Q: Which surface of the target does this antibody cover?

A: The target is an arsenate reductase from Flavobacteriaceae. The antibody Fv lies across a patch of helices and adjoining loops, where exposed hydrophobic side chains sit beside charged ones. Nothing here has been measured: every structure and every outcome comes from computational prediction.

Q: Here is the target sequence: MGIFATNKNQITLIYNSETSVGKQIYSYVVDSKREVRTIDSSKTSITPTQWVEISKELGLEINQLINKEDPDFKKNFNKEIKLENQDWLKIIVNNPELIKFSILIIKNSFYILDTPSDFLKFTKDQED

And here is the starting antibody: VH: QVQLKESGPGLVAPSQSLSITCTVSGFSLTIAKMHWVRQPPGKGLEWLGIIFGFGIPLYDSALMSRLSISKDNSKSQVFLKMNSLQSTDTAMYYCASSWLTEDTYIEYWGQGTLVTVSA VL: DVLMTQTPLSLPVSLGDQASISCRSSQIVTFNPNDTYLEWYLQKPGQSPKLLIYKASNRFSGVPDRFSGSGSGTDFTLKISGVEAEDLGVYYCFQNFLVPDTFGGGTQLEIK

In silico complex, binder last:
Amino acid sequence: MGIFATNKNQITLIYNSETSVGKQIYSYVVDSKREVRTIDSSKTSITPTQWVEISKELGLEINQLINKEDPDFKKNFNKEIKLENQDWLKIIVNNPELIKFSILIIKNSFYILDTPSDFLKFTKDQED
Amino acid sequence: QVQLKESGPGLVAPSQSLSITCTVSGFSLTIAKMHWVRQPPGKGLEWLGIIFGFGIPLYDSALMSRLSISKDNSKSQVFLKMNSLQSTDTAMYYCASSWLTEDTYIEYWGQGTLVTVSA
Amino acid sequence: DVLMTQTPLSLPVSLGDQASISCRSSQIVTFNPNDTYLEWYLQKPGQSPKLLIYKASNRFSGVPDRFSGSGSGTDFTLKISGVEAEDLGVYYCFQNFLVPDTFGGGTQLEIK
């Protein structure tokens, strides 16, 4: 199993530097002056086991990690397409840019960041 | 009646490119996954990659710099292209199919086409 | 990459014997507890491979019930009760959970 959070005082950001929103979230989180471990999914392969952990911790099915209305998805996919979970997982591992949100891990809890401003609710909690 | 038939060049010189066509009948490529698998003479099977019915390919990462899988739905054809051939690419090349919406096992195989890479 | 290790490499048998072939994966090939993406294929001489077993233990349509698959985690077994001449060939295990999908090295079932 992948292990994303190893220190309850450290936050972890999983983002994709190949996406505009991922770059923006990275800038907000890094500029927050909190101790942050960052994982760029475009440069570090997130394993299938790690994606399964992400989906379970977020309470989402594997296919729900993808926004099926996003132009990048629609470029190659019909939003009505049905696949087995293993095929969705293979697609995500090999096309991480299809995941449009970032993931914030604080004290072993996983949160979706869709926009840079989503991080603001956590800035008041950095002192625990 | 499902049939898959590979057509390839037979003999190819080193450093050249390989192109193999898999012609499919009995189903639409849009509802299938198409696999490429090779088998060097006297050796085991090696999976090379797939192309999904919706057109996205996935590859063995060790080969992806020189391997390309594509298809033409209207012609019921799947294509394998491999660049920079070496003698170790000599193998029987198979196309094979799975369905998109059921268990992912490989149900149908072509007869294979032998490609020999020799000076 | 998931390494699939088959044993034995060669399995000589007499007709009517039980045969047992082992396959070990270097990683767990399970998405959910009941979804193990492990398959068994038979390749007879001069032929393309044919599916026997999928999801570790399910017989494909038309496969005789003398073939049975079992196992979980990383350890899998194919058993053939009462080997017949038509069963001779090379058996491959195959995982299709992690890219690249990978075959085992093969087990040749042959008459002693």
């Amino acid at each position: 199993m992948g292990i994303f959070a190893t220190n309850k005082n450290q936050i972890t950001l999983i983002y994709n530097s190949e996406t505009s929103v991922g770059k923006q979230i990275y800038s907000y989180v890094v500029d927050s002056k909190r101790e942050v471990r960052t994982i760029d999914s475009s440069k570090t392969s997130i394993t299938p086991t790690q994606w399964v952990e992400i989906s379970k911790e977020l309470g989402l099915e594997i296919n729900q990690l993808i926004n099926k209305e996003d132009p990048d998805f629609k470029k190659n996919f019909n939003k009505e397409i049905k696949l087995e979970n293993q095929d969705w997982l293979k697609i995500i591992v090999n096309n991480p840019e299809l995941i449009k949100f970032s993931i914030l891990i604080i004290k072993n809890s996983f949160y979706i960041l869709d926009t840079p401003s989503d991080f603001l609710k956590f800035t008041k909690d950095q002192e625990d | 009646q499902v049939q898959l038939k590979e057509s390839g060049p037979g003999l190819v010189a080193p450093s050249q490119s390989l192109s193999i066509t898999c012609t499919v009948s009995g189903f639409s490529l849009t509802i299938a996954k198409m696999h490429w698998v090779r088998q060097p003479p006297g050796k085991g099977l090696e999976w090379l990659g797939i192309i999904f019915g919706f057109g996205i390919p996935l590859y063995d990462s060790a080969l992806m710099s020189r391997l390309s899988i594509s298809k033409d739905n209207s012609k019921s054809q799947v294509f394998l292209k491999m660049n920079s051939l070496q003698s170790t690419d000599t193998a029987m090349y198979y196309c094979a199919s799975s369905w998109l919406t059921e268990d992912t096992y490989i149900e149908y195989w072509g007869q294979g086409t032998l490609v020999t890479v020799s000076a | 990459d998931v390494l699939m290790t088959q044993t034995p490499l060669s399995l000589p048998v007499s007709l009517g014997d039980q045969a047992s072939i082992s396959c070990r994966s270097s990683q767990i090939v399970t998405f959910n507890p009941n979804d193990t993406y492990l398959e068994w294929y038979l390749q007879k001489p001069g032929q393309s491979p044919k599916l026997l077993i999928y999801k570790a233990s399910n017989r494909f349509s038309g496969v005789p019930d003398r073939f049975s698959g079992s196992g979980s985690g990383t350890d899998f077994t194919l058993k053939i009760s009462g080997v017949e001449a038509e069963d001779l060939g090379v058996y491959y295990c195959f995982q299709n959970f992690l890219v690249p999908d990978t075959f085992g090295g093969g087990t040749q079932l042959e008459i002693k």

How do they meet?

A: Numbering runs sequentially along each chain, not by an antibody scheme. Antibody residues are marked heavy or light, and all others are the target's.

In CDR-H2, heavy F52, heavy F54, heavy I56 and heavy L58 cover a stretch that includes F77, I81, L83, I91 and N94. CDR-H3 meets L83, E84 and Q86, while the light chain reaches P48, V52, Q86 and L89. Salt bridges join heavy K33 to D87 and light D101 to K90. This design is the current lead to begin with, and each mutant is built on and compared with the current lead.

Q: What happens with light F31->Y and light D35->N?

A: Predicted affinity rises, and this mutant becomes the current lead. In CDR-L1, light Y31 rests against V52, I62, N85 and L89, just as the phenylalanine does. Light position 35 has no lasting target contact with either residue. The pair adds a hydroxyl and removes a negative charge, but the contacts do not show which matters.

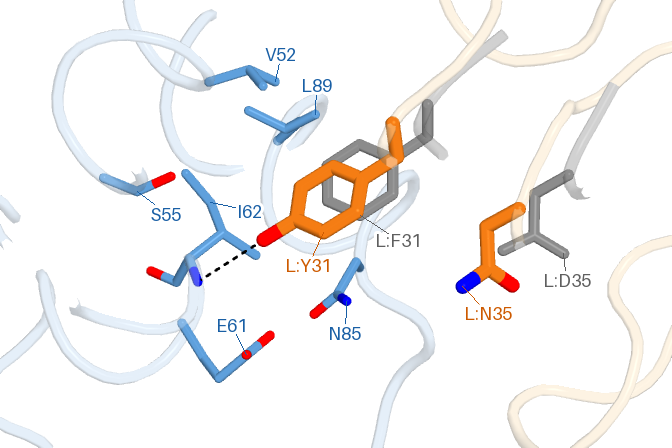
Light F31->Y and light D35->N with target V52, I62, N85 and L89; in the close-ups, old side chains are gray, new ones orange and target residues blue. Only one of the repeated predictions is pictured each time, with dashes for its possible hydrogen bonds; the text counts only contacts that most of the models share.

Q: And heavy L100->Y with light Y37->L?

A: Predicted affinity falls, so neither is kept. Heavy Y100 in CDR-H3 retains the contact with L83 and adds I81. Light L37 still touches Q86 but cannot make the tyrosine's hydrogen bond to it. Meanwhile heavy F54 loses I81 and heavy I56 loses N76 and F77, both shifting toward F73. The larger ring may displace CDR-H2, though the two mutations cannot be separated.

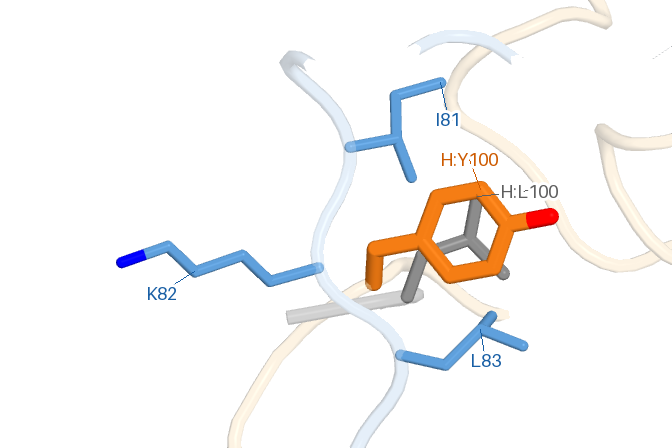
Heavy L100->Y beside target I81, K82 and L83.

Q: How does heavy F52->L with heavy E102->H fare?

A: There is a steep fall in predicted affinity, and the current lead stays. Heavy F52 lies against D87 and I91, whereas heavy E102 only grazes E84. The mutant has no reliable modelled complex, so its contacts are unknown. Leucine may be a poor substitute for the broad aromatic face, but the histidine could also contribute.

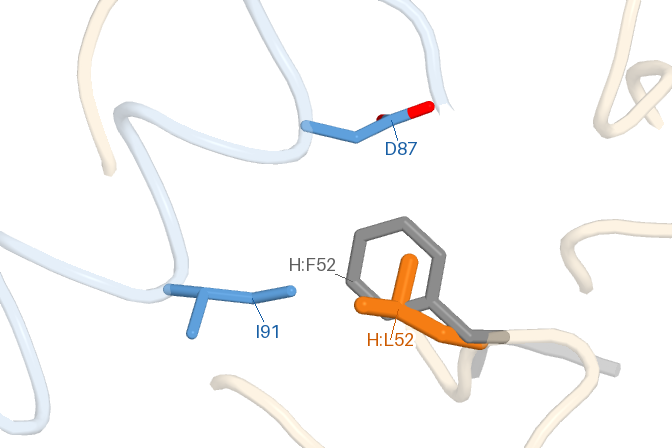
Heavy F52->L with target D87 and I91.

Q: What about heavy L100->I and light Y31->F?

A: Predicted affinity falls sharply, and both are dropped. Heavy L100 rests on L83 and light Y31 on the patch around V52, but the mutant cannot be placed with confidence. Since the starting design binds in the model with light F31, suspicion leans toward isoleucine, whose branch near the backbone may strain CDR-H3.

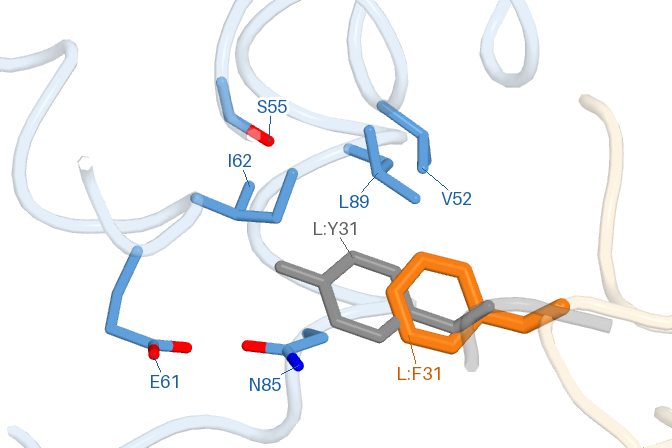
Light Y31->F with target V52, I62, N85 and L89.

Q: What comes of heavy F54->M and heavy D103->K?

A: Predicted affinity rises, making this the current lead. Heavy M54 keeps the ring's contacts with F77, I81, L83 and I91 and adds N78 and W88. Heavy F52 gains L83, and heavy I56 and heavy L58 gain I91, although heavy I56 leaves N76 and heavy T104 lets go of Q86.

Flexible methionine plausibly fits this uneven hydrophobic surface better than a rigid ring. Heavy position 103 has no persistent contact before or after, but its charge reversal may share the credit.

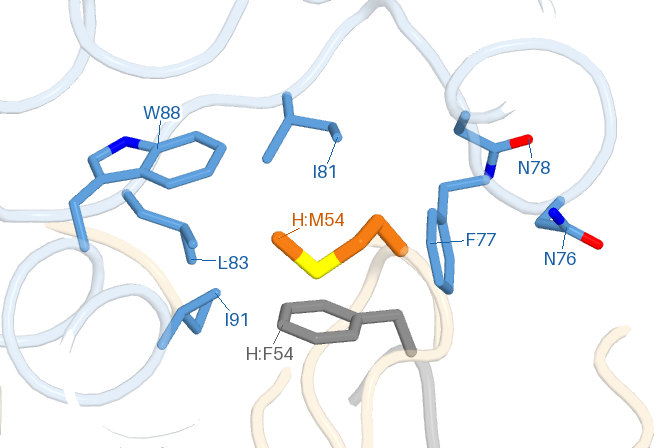
Heavy F54->M among target F77, N78, I81, L83, W88 and I91.

Q: And heavy E102->A with heavy T104->V?

A: This pair brings a fall in predicted affinity and is discarded. Heavy A102 preserves the backbone hydrogen bond to E84, and heavy V104 brushes E84 as lightly as the threonine does. Both mutations strip polar groups from CDR-H3, but the contacts leave the loss unexplained.

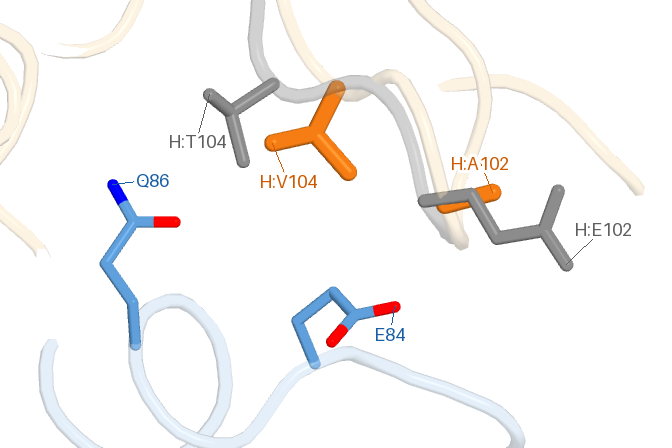
Heavy E102->A and heavy T104->V near target E84 and Q86.

Q: What do heavy F52->V and heavy G53->R do?

A: Predicted affinity falls a long way, and the current lead stands. Heavy F52 covers L83, D87 and I91, and heavy G53 just brushes N78. No dependable arrangement emerges for the mutant. Valine probably leaves much of the ring's space empty, and a long, charged arginine may be hard to accommodate next door.

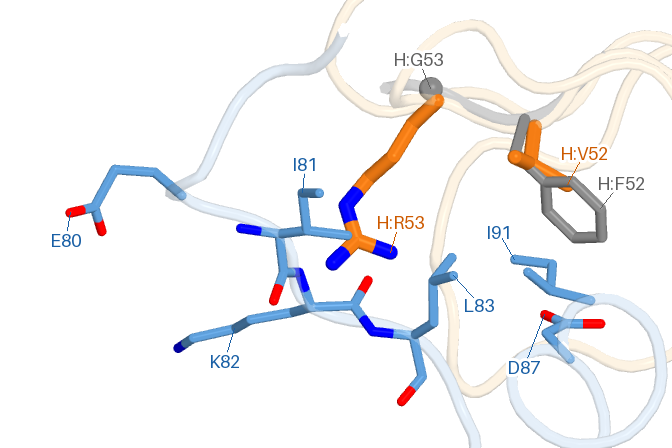
Heavy F52->V and heavy G53->R, overlaid on the earlier design's pose, near target I81, L83, D87 and I91.

Q: How about heavy I56->F with light V99->R?

A: The fall in predicted affinity is large, so neither carries forward. Heavy I56 sits against F77 and I91, and light V99 in CDR-L3 against K90. The mutant's position on the target is too uncertain to read. The ring may crowd its neighbours, or the arginine may repel K90 and compete for light D101.

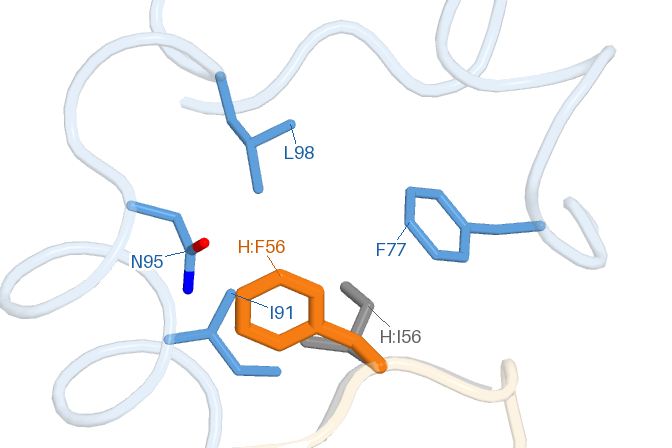
Heavy I56->F, overlaid on the earlier design's pose, with target F77, I91, N95 and L98.

Q: And light F97->Y with light V99->A?

A: Predicted affinity holds about level, and the current lead is unchanged. Light Y97 packs against Q86 and makes a backbone hydrogen bond to it, where the phenylalanine only skims Q86 and K90. Light A99 gives up the valine's firm contact with K90, and heavy L58 loses I91. The gains and losses may cancel.

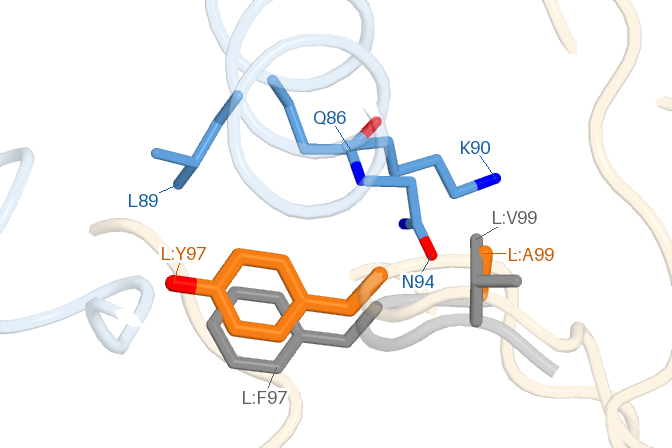
Light F97->Y and light V99->A with target Q86, L89, K90 and N94.

Q: What is the result of light Y31->I and light Y37->M?

A: Predicted affinity rises, and the mutant takes over as the current lead. Light Y31 leans on L89 at this stage, whereas light I31 meets P48 and V52. Light M37 maintains the contact with Q86. Light F97 also gains P48, while heavy T101 loses K82. Slimmer hydrophobic side chains may let the light chain settle against the helical surface at P48, though neither mutation is isolated.

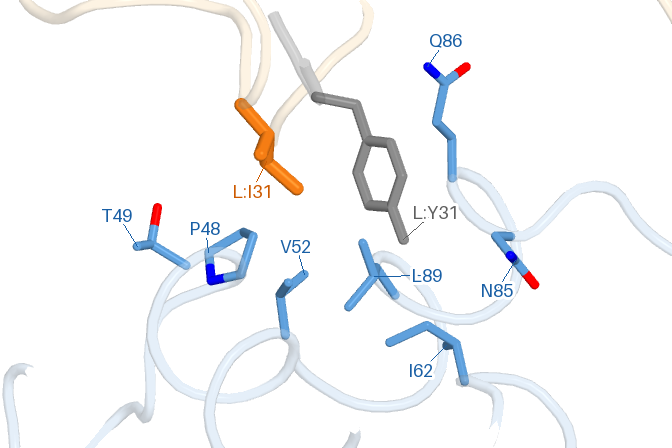
Light Y31->I near target P48, V52 and L89.

Q: What does heavy T101->S do alone?

A: Predicted affinity falls, so the threonine stays. Heavy T101 scarcely reaches E84, while the serine packs against K82 and heavy T104 gains E84. However, heavy M54 loses a backbone hydrogen bond with N78, heavy L58 loses I91 and light V99 loses N94. Threonine's methyl group may help shape the loop, with effects felt across the interface.

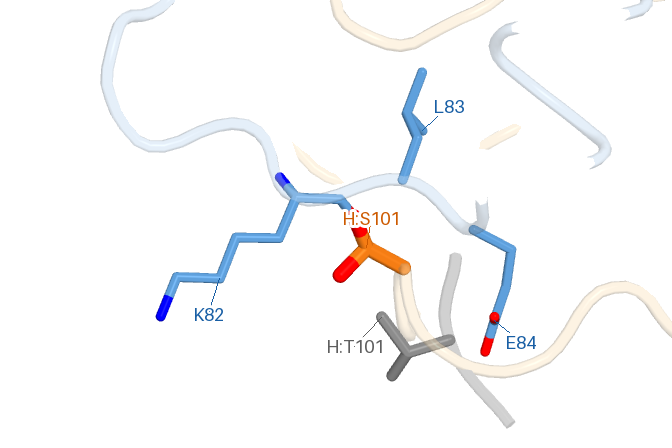
Heavy T101->S beside target K82, L83 and E84.

Q: And heavy G53->V?

A: With this mutation predicted affinity rises, and it joins the current lead. Glycine makes only glancing contact with I81, but valine packs against F77. Heavy T30 in CDR-H1 gains F77 and K79, and heavy M54 gains F73. In exchange, heavy M54 loses N78, including the backbone hydrogen bond, and heavy F52 loses L83. A compact hydrophobic side chain seems to suit the exposed ring of F77.

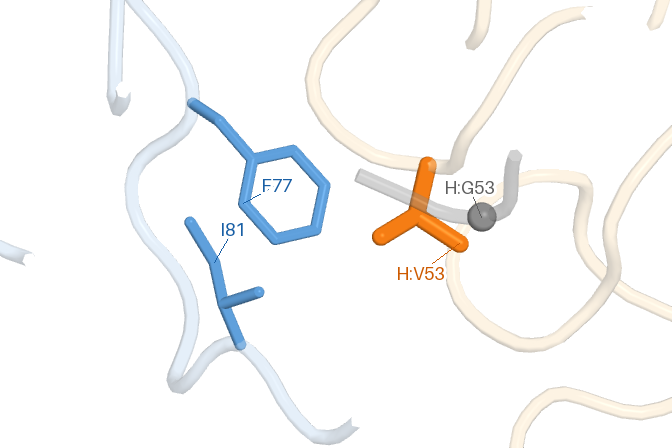
Heavy G53->V with target F77 and I81.

Q: What happens with heavy L58->Y and heavy T101->V?

A: Predicted affinity falls steeply, and both are left behind. In the current lead, heavy L58 lies against K90 and N94, and heavy T101 now rests on K82 and L83. The mutant yields no trustworthy complex. Tyrosine may be too bulky against the helix, or the threonine hydroxyl may be missed.

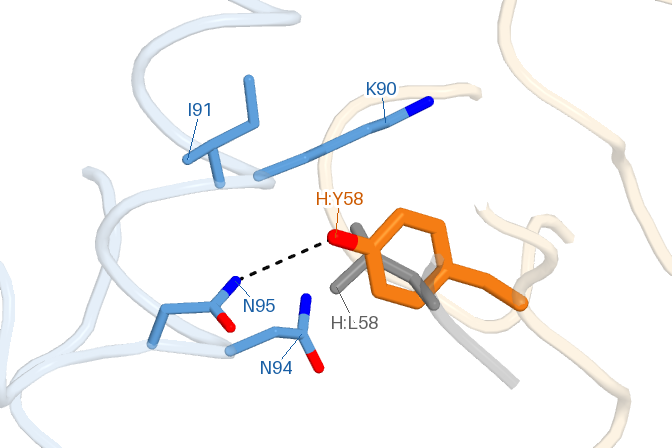
Heavy L58->Y with target K90, I91, N94 and N95.

Q: And heavy T101->S together with heavy E102->D?

A: Predicted affinity barely moves, so the current lead remains. Heavy S101 loses K82 and L83, and heavy D102 loses the backbone hydrogen bond to E84, leaving both just brushing E84. Heavy M54 picks up L83, which may compensate.

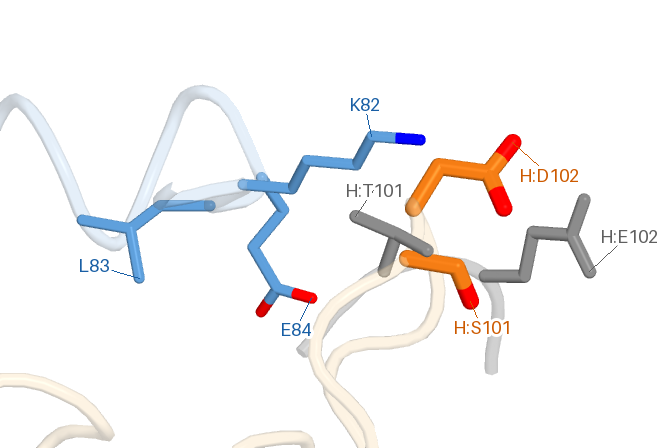
Heavy T101->S and heavy E102->D near target K82, L83 and E84.

Q: How does light L98->M fare?

A: Predicted affinity is essentially unchanged, and the leucine is retained. Both side chains rest on P48, suggesting that either medium-sized hydrophobic residue can cover the proline.

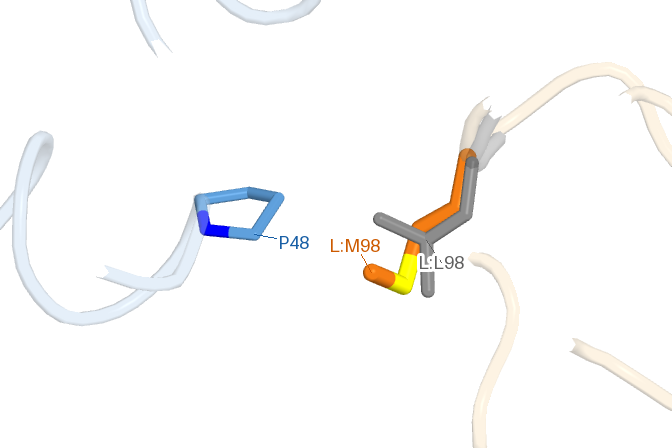
Light L98->M against target P48.

Q: What about heavy M54->F with heavy T101->S?

A: A large fall in predicted affinity follows, and the pair is not adopted. Heavy F54 keeps F73 but trades F77 and I81 for N76, L83, W88 and I91. Heavy V53 loses F77, and heavy T30 loses F77 and K79. Heavy S101 loosens from K82 and L83, while heavy L100 gains I81. The ring appears to disrupt the packing around F77, although the serine, unfavorable alone in an earlier design, may add to the loss.

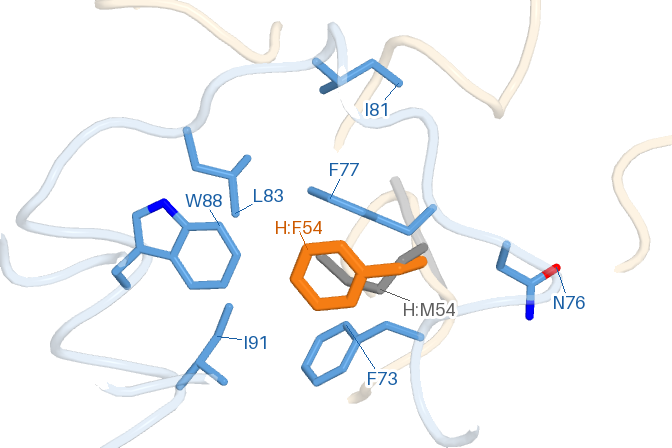
Heavy M54->F among target F73, N76, F77, I81, L83, W88 and I91.

Q: And heavy L58->G?

A: Predicted affinity falls sharply, so the leucine stays. Glycine gives up the packing against K90 and N94, keeping only a faint touch on N94. Heavy T30 loses F77 and K79, and heavy V53 loses F77, despite new contacts from heavy M54 to L83 and I91 and from heavy L100 to L83. Leucine probably braces CDR-H2 against the helix.

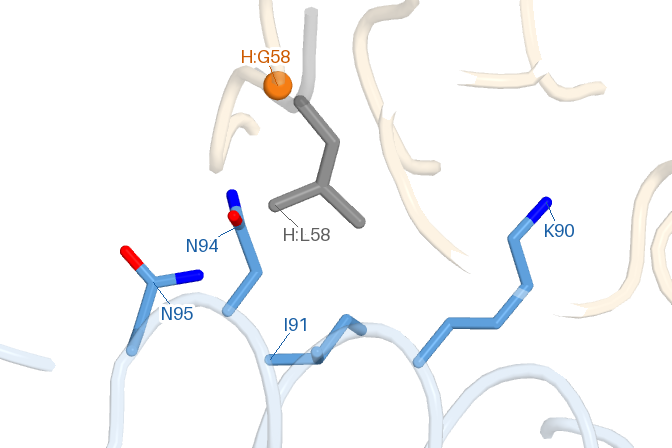
Heavy L58->G with target K90, I91, N94 and N95.

Q: Which design is best overall?

A: It is the current lead, with heavy G53->V, heavy F54->M, heavy D103->K, light F31->I, light D35->N and light Y37->M relative to the start. Its predicted affinity is far higher than the starting design's, and its interface is modelled with confidence.

Its sequence is: VH: QVQLKESGPGLVAPSQSLSITCTVSGFSLTIAKMHWVRQPPGKGLEWLGIIFVMGIPLYDSALMSRLSISKDNSKSQVFLKMNSLQSTDTAMYYCASSWLTEKTYIEYWGQGTLVTVSA VL: DVLMTQTPLSLPVSLGDQASISCRSSQIVTINPNNTMLEWYLQKPGQSPKLLIYKASNRFSGVPDRFSGSGSGTDFTLKISGVEAEDLGVYYCFQNFLVPDTFGGGTQLEIK

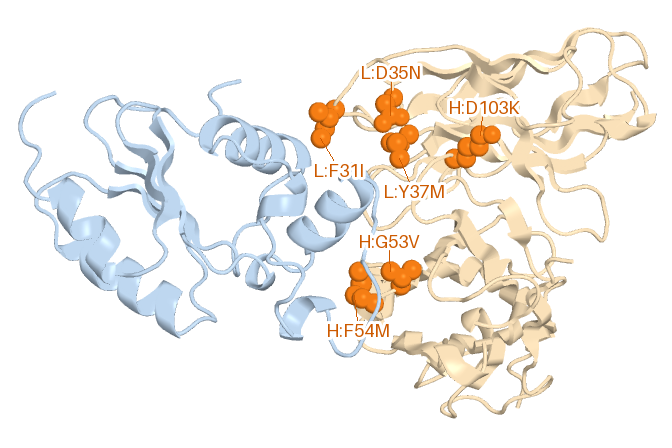
The whole final complex, with the target pale blue, the antibody pale orange and side chains that differ from the start as orange spheres.

Q: What does this target want from a binder?

A: The predictions favor well-fitted hydrophobic side chains in CDR-H2: compact heavy V53 on F77, flexible heavy M54 across F73, F77 and I81, heavy I56 on F73, aromatic heavy F52 over D87 and I91, and heavy L58 along K90 and N94. Of these, single mutations directly support heavy V53 and heavy L58.

On the light side, they favor aliphatic light I31 at P48 and V52 together with light M37 at Q86, and accept leucine or methionine at light 98. The best design retains the salt bridges from heavy K33 to D87 and light D101 to K90, though neither is tested by mutation. It also keeps heavy T101 on K82 and L83, with backbone hydrogen bonds from heavy L100 and heavy E102 to E84.

The predictions argue against removing the side chain at heavy 58 and, more mildly, against serine alone at heavy 101. On the weaker evidence of paired mutations, they also disfavor shrinking heavy F52, replacing heavy L100, putting rings at heavy 54, 56 or 58, and placing arginine at heavy 53 or light 99.